Researcher: The starting design is a 66-residue minibinder against ribosome-binding factor A from Eggerthellaceae.

Target: MKKTNRKVDEQAKVEISNILMFEVSDPRLQFVTITGCKVSFDRAYAEVFYTTTPDNYADAEIALGKAKGHIRSVMARNLDWKKAPELRFRLDETIDNAVRIENQIESERERFGYDSEESEEGEL

Starting binder: SILAEMRRAVRSIMKDIMNEMKRLLKKAEDDDEEYLKAYNSPLYELFLALNALLNAIRAAEEKEAQ

The two are predicted to dock like this:
Amino acid sequence: MKKTNRKVDEQAKVEISNILMFEVSDPRLQFVTITGCKVSFDRAYAEVFYTTTPDNYADAEIALGKAKGHIRSVMARNLDWKKAPELRFRLDETIDNAVRIENQIESERERFGYDSEESEEGEL
Amino acid sequence: SILAEMRRAVRSIMKDIMNEMKRLLKKAEDDDEEYLKAYNSPLYELFLALNALLNAIRAAEEKEAQ
Repeated sequence: MKKTNRKVDEQAKVEISNILMFEVSDPRLQFVTITGCKVSFDRAYAEVFYTTTPDNYADAEIALGKAKGHIRSVMARNLDWKKAPELRFRLDETIDNAVRIENQIESERERFGYDSEESEEGEL
Repeated sequence: SILAEMRRAVRSIMKDIMNEMKRLLKKAEDDDEEYLKAYNSPLYELFLALNALLNAIRAAEEKEAQ
């Protein structure tokens, strides 16, 4: 029984995108775009795939975690769904390998930089 | 500023695309893969391209404000 899943997936994708762009004010979420959504058959959960800018990866993850309850409630209400799925946000690795590599390089650079600074700070 | 005006214009276009996708989805039959591919997929690809542009504009705005 695939027919309702496909339409349901697209409805959720578009509605969550609308909420993130126009219904939330957290600046960390303004750089987030939804690229896909997969809603389980029983609507218990939805995997929500997103992208963001290279320097917003960590902030977006935190902000999405804080906002997902609100996004879940608004989405279910707007789509008139009887059951509100739990939202599980995941970075879309298929769309932006270059962004993911940049984020990883930047994170390692910060750690190496902090290690050097920690050596200086460690002069207790 | 011109970057802020561009950001608003791009966001407005992206909202129009979202509204059109919602309209087409409402007309779609539950399991009409051909319909979804013909109408929603091109719009969603355009949405993704505009998102990349929007992110670039926002990054430029941040540098200008610094």

How does it sit?

Modeller: The binder's first helix lies along a target helix, from the target's Lys7 to Phe22. Its second helix reaches the target's strand residues Thr33 and Ile34, along with nearby Gln30 and Phe31. All structures and binding outcomes here are computed, and none has been measured.

Researcher: What does K22N do to binding?

Modeller: Predicted binding is about the same, so the start remains the working design. In the first helix, Lys22 rests against the target's Val14 and forms a salt bridge with Glu15. The shorter, neutral asparagine hardly reaches either, suggesting that this charge pair adds little.

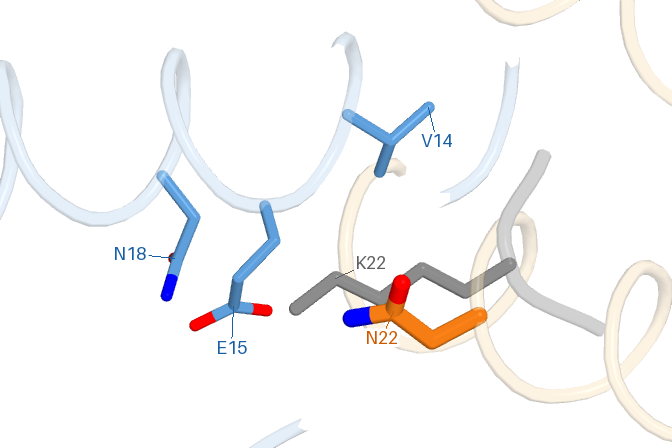
K22N is shown with the old side chain gray, the new one orange, and the target's Val14, Glu15 and Asn18 blue. Each close-up shows one of several predicted models, with close polar atoms joined by dashes; the discussion ignores those that don't recur across predictions.

Researcher: Is the F47Y design a poorer binder?

Modeller: No, it is predicted to be equivalent, and Phe47 stays. This second-helix ring grazes the target's Ser17 and Met21. Tyrosine sits more closely against that methionine, without evident benefit.

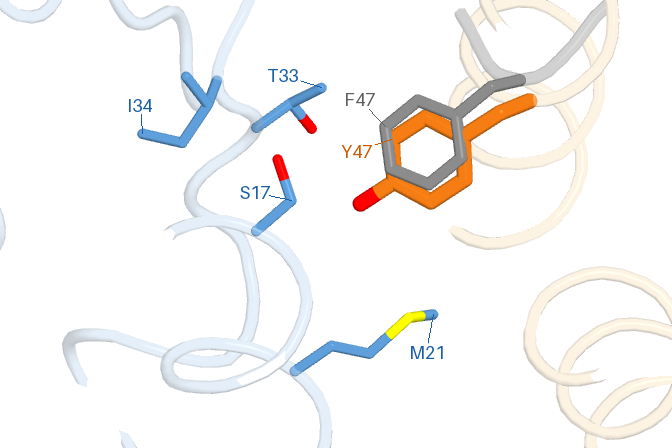
F47Y is shown with the target's Ser17 and Met21.

Researcher: Would M18I make the complex more or less stable?

Modeller: Far more stable, by prediction, and it enters the working design. The first helix's Met18 touches the target's Val14, Ser17 and Asn18. Isoleucine keeps the Val14 and Asn18 contacts, while the binder's Lys15 gains a hydrogen bond to Asn18. A compact, less flexible hydrophobic side chain may help the helices settle together.

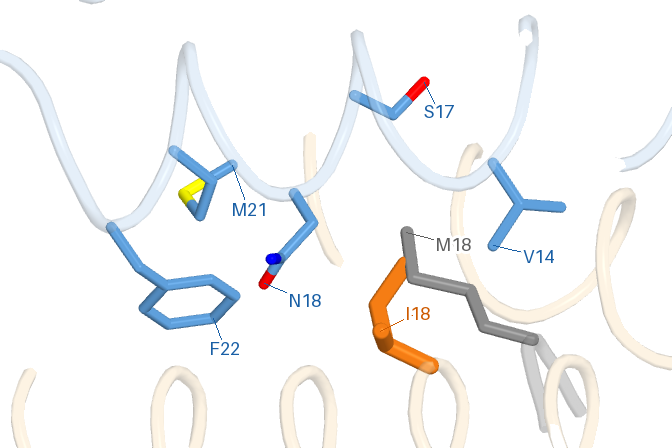
M18I is shown with the target's Val14, Ser17 and Asn18.

Researcher: Does N51K weaken the interaction?

Modeller: No, the modelled interaction tightens greatly, and the mutation is kept. Asn51, in the second helix, hydrogen-bonds to the target's Thr33. Lysine lies against the target's Met21 and Thr33 and bonds to the backbone of Gln30 and Val32. Its length probably lets it pack while delivering an amino group to those carbonyls. Other contacts shift too, with the binder's Ile18 trading the target's Val14 for Phe22.

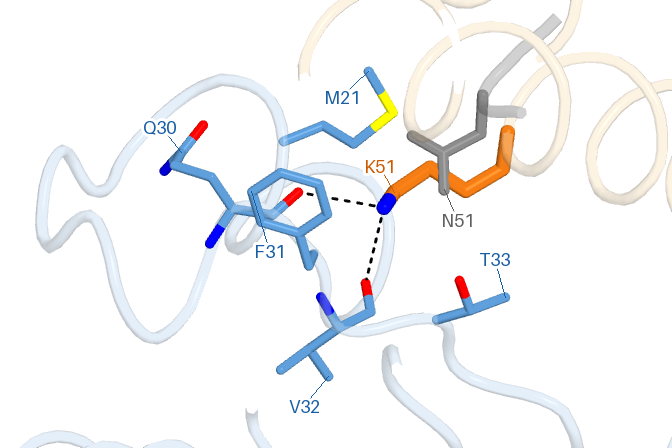
N51K is shown with the target's Met21, Gln30, Val32 and Thr33.

Researcher: How does K15R affect binding?

Modeller: Computed binding hardly changes, so Lys15 stays in the first helix. Arginine still leans on the target's Phe22 but loses the hydrogen bond to Asn18, which appears dispensable.

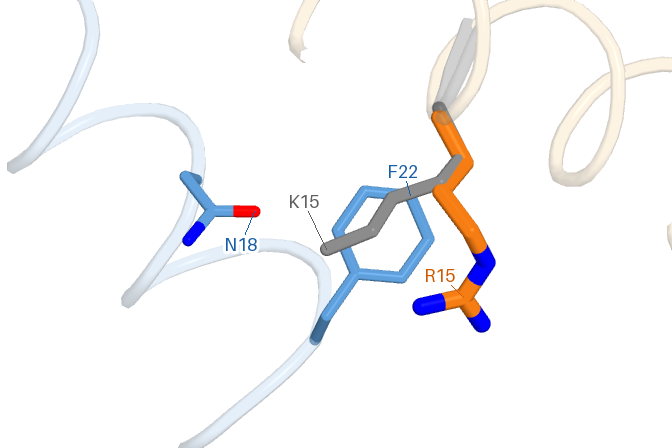
K15R is shown with the target's Asn18 and Phe22.

Researcher: Does N40V give a poorer binder?

Modeller: No, a better one is predicted, and Val40 joins the working design. The second helix's Asn40 hydrogen-bonds to the target's Glu10, which valine only brushes. The contacts do not explain the gain, though valine may avoid the cost of stripping water from an amide.

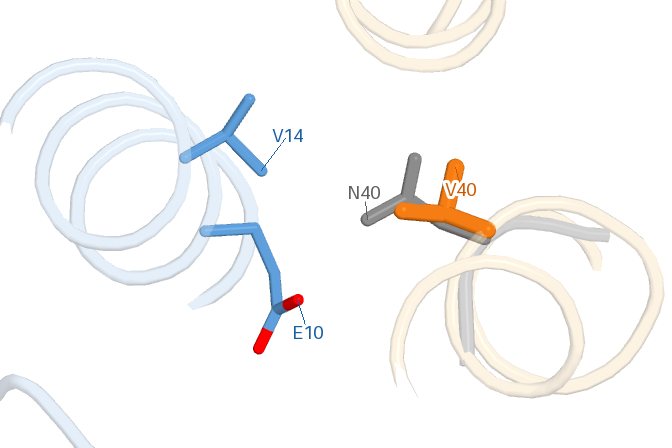
N40V is shown with the target's Glu10 and Val14.

Researcher: With E62W, is the complex more or less stable?

Modeller: About equally stable in the prediction, so Glu62 remains. Near the second helix's end, it touches the target's Phe31, whereas tryptophan finds no lasting partner. That contact seems to matter little.

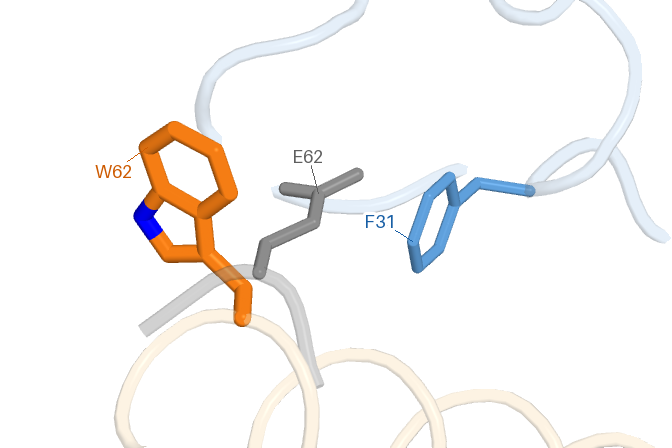
E62W is shown with the target's Phe31.

Researcher: Does N55V loosen the interaction?

Modeller: Yes, it is predicted to weaken, and Asn55 is retained. Both side chains meet the target's Phe31 from the second helix, but contacts rearrange elsewhere, including loss of the hydrogen bond from the binder's Arg11 to the target's Met21 backbone. Branched valine may alter how the binder is seated.

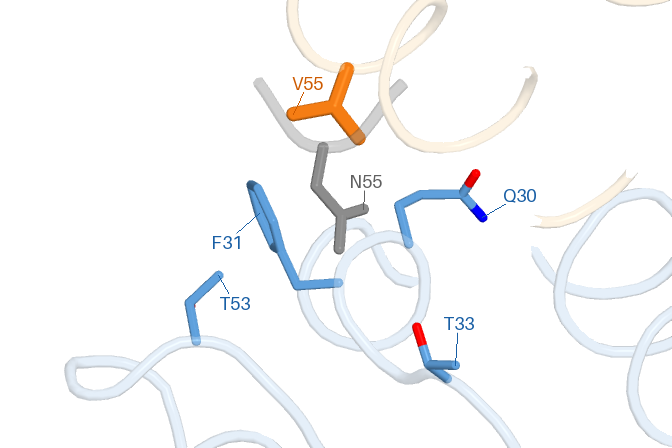
N55V is shown with the target's Gln30, Phe31 and Thr33.

Researcher: What is the effect of Y44F?

Modeller: Predicted binding is essentially unaltered, and Tyr44 stays. From the second helix, it contacts the target's Lys13 and Val14 and hydrogen-bonds to Ser17 and the Ile34 backbone. Phenylalanine keeps only the Lys13 contact, so the hydroxyl's bonds apparently bring little net benefit.

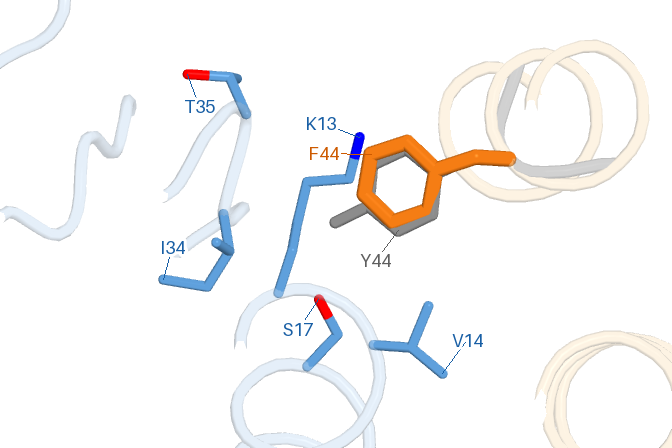
Y44F is shown with the target's Lys13, Val14, Ser17 and Ile34.

Researcher: Does the E62M design bind less well?

Modeller: No, it is expected to bind comparably and is not adopted. Methionine meets the target's Phe31 as glutamate does, suggesting no particular need for charge at this edge.

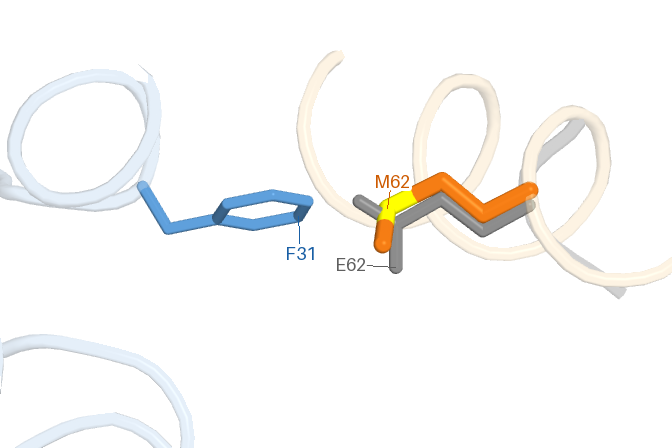
E62M is shown with the target's Phe31.

Researcher: Would L25V raise or lower the complex's stability?

Modeller: Modelled stability falls, so Leu25 stays. This first-helix leucine nestles against the target's Glu10, Gln11 and Val14, and its backbone hydrogen-bonds to Lys7. Valine loses both that bond and the Val14 contact, probably because it is too short to fill the space.

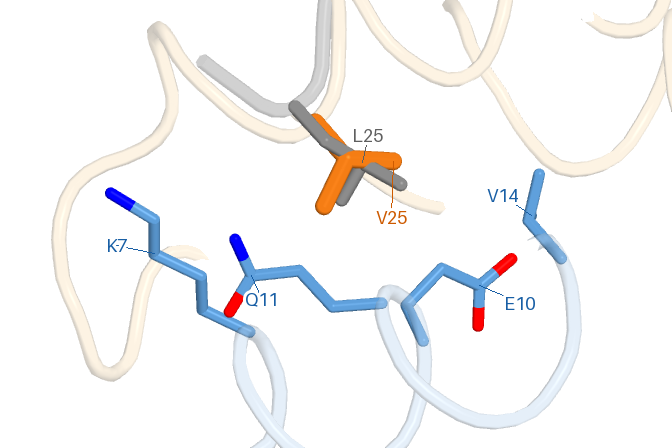
L25V is shown with the target's Lys7, Glu10, Gln11 and Val14.

Researcher: Does K15L weaken the interaction?

Modeller: No, the computed interaction is essentially unaffected, and lysine remains. Leucine cannot hydrogen-bond to the target's Asn18 but still covers Phe22, which may be all this position needs.

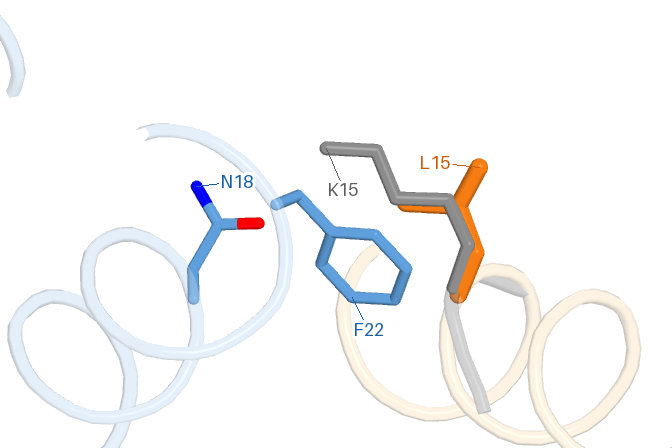
K15L is shown with the target's Asn18 and Phe22.

Researcher: How would you characterise L25A?

Modeller: Unfavourable: predicted binding suffers, and leucine is retained. Alanine only skims the target's Lys7 and Gln11, giving up leucine's packing and backbone hydrogen bond. Together with valine, it suggests that this site needs hydrophobic reach.

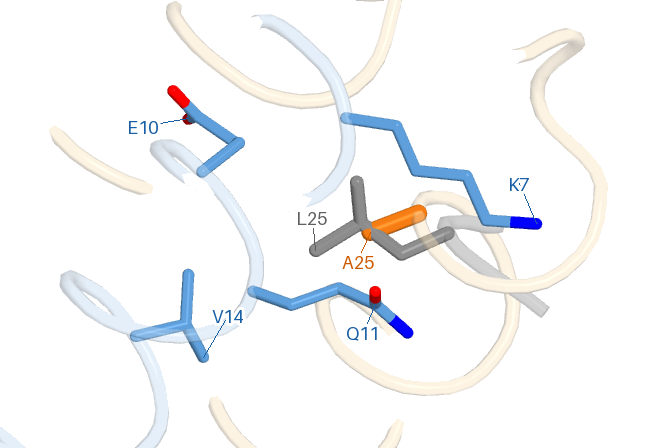
L25A is shown with the target's Lys7, Glu10, Gln11 and Val14.

Researcher: Is R58L a poorer binder than the working design?

Modeller: No, they are modelled as equivalent, so Arg58 stays in the second helix. Leucine loses the hydrogen bond to the target's Gln30 but still lies against Gln30 and Phe31. That packing seems sufficient.

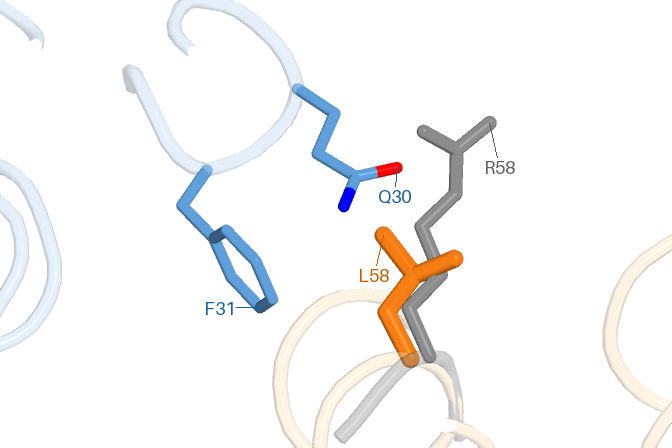
R58L is shown with the target's Gln30 and Phe31.

Researcher: If R11K goes in, is the complex more or less stable?

Modeller: Expected stability is similar, and Arg11 remains. This first-helix arginine touches the target's Phe22 and hydrogen-bonds to its Met21 backbone. Lysine loses the bond but rests on both residues, perhaps compensating.

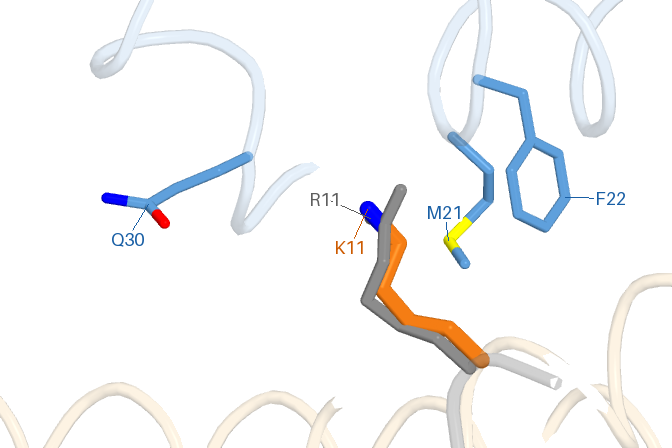
R11K is shown with the target's Met21 and Phe22.

Researcher: Is the interaction weaker with V40K?

Modeller: Yes, it weakens in the prediction, so Val40 stays. Valine lightly touches the target's Glu10, while lysine makes no consistent contact, despite carrying the opposite charge to Glu10. The binder's Glu33 also loses its salt bridge to the target's Arg6, hinting that the mutation disturbs this end of the interface.

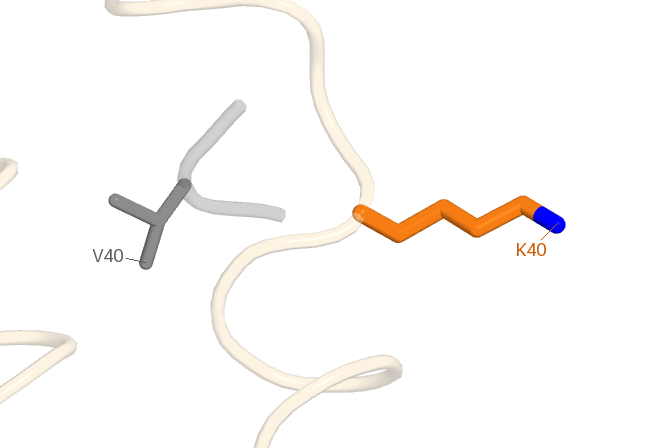
V40K is shown with the old binder laid onto the new pose and no target residue close enough to draw.

Researcher: What does A59L do to binding?

Modeller: Predicted binding is much the same, so Ala59 stays. From the second helix, alanine scarcely reaches the target's Phe31. Leucine makes fuller contact, but extra hydrophobic bulk here seems to add little.

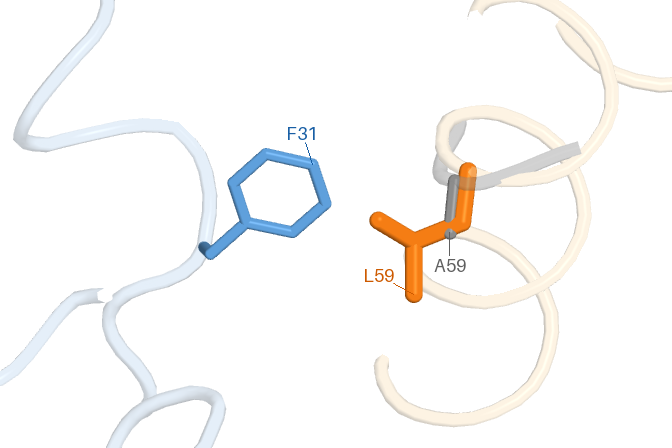
A59L is shown with the target's Phe31.

Researcher: With Val40 now present, does K15R give a poorer binder?

Modeller: No, it is again computed to be equivalent and is left out. As before, arginine keeps contact with the target's Phe22 and gives up the bond to Asn18.

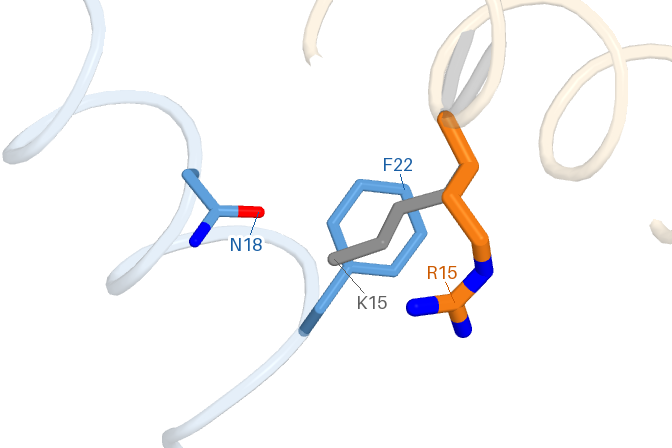
K15R is shown with the target's Asn18 and Phe22.

Researcher: Would A59E leave the complex more or less stable?

Modeller: About equally stable, as modelled, so alanine remains. Glutamate, like leucine, reaches further onto the target's Phe31, suggesting that this position tolerates quite different chemistry.

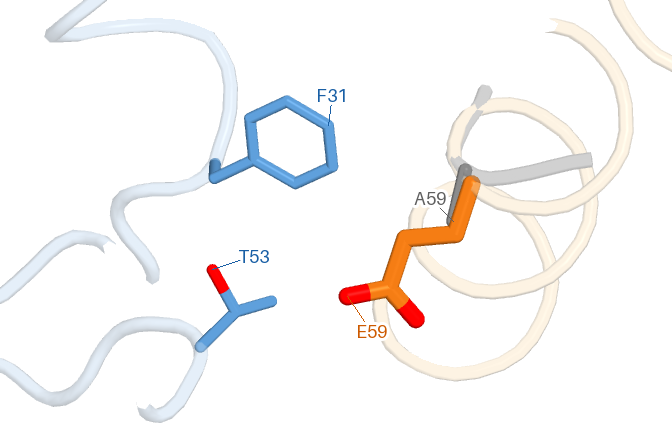
A59E is shown with the target's Phe31 and Thr53.

Researcher: Which design is best overall?

Modeller: The one carrying M18I+N40V+N51K, which is predicted to bind far better than the start, with a confidently modelled interface.

Its sequence: SILAEMRRAVRSIMKDIINEMKRLLKKAEDDDEEYLKAYVSPLYELFLALKALLNAIRAAEEKEAQ

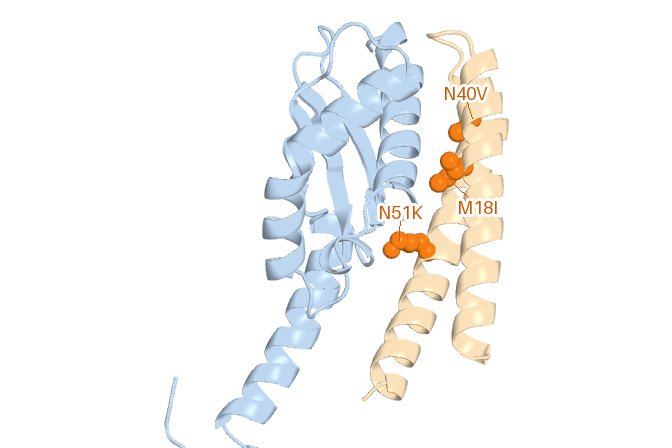
The final complex is shown with the target pale blue, the binder pale orange, and the side chains changed from the start as orange spheres.

Researcher: What does this target want from a binder?

Modeller: The predictions favour hydrophobic side chains that fit the target's helix: compact isoleucine at binder position 18, against Asn18 and Phe22, and leucine at 25, long enough to reach Val14. On the binder's second helix, they favour lysine at 51, bonding to the target's Gln30 and Val32 backbone, and small, nonpolar valine at 40.

They argue against shortening the binder's Leu25, placing lysine at 40 or replacing Asn55 with valine. Binder positions 11, 15, 22, 44, 47, 58, 59 and 62 tolerate the mutations tried without improving. An added contact or hydrogen bond is therefore, by itself, a poor guide to predicted binding on this surface.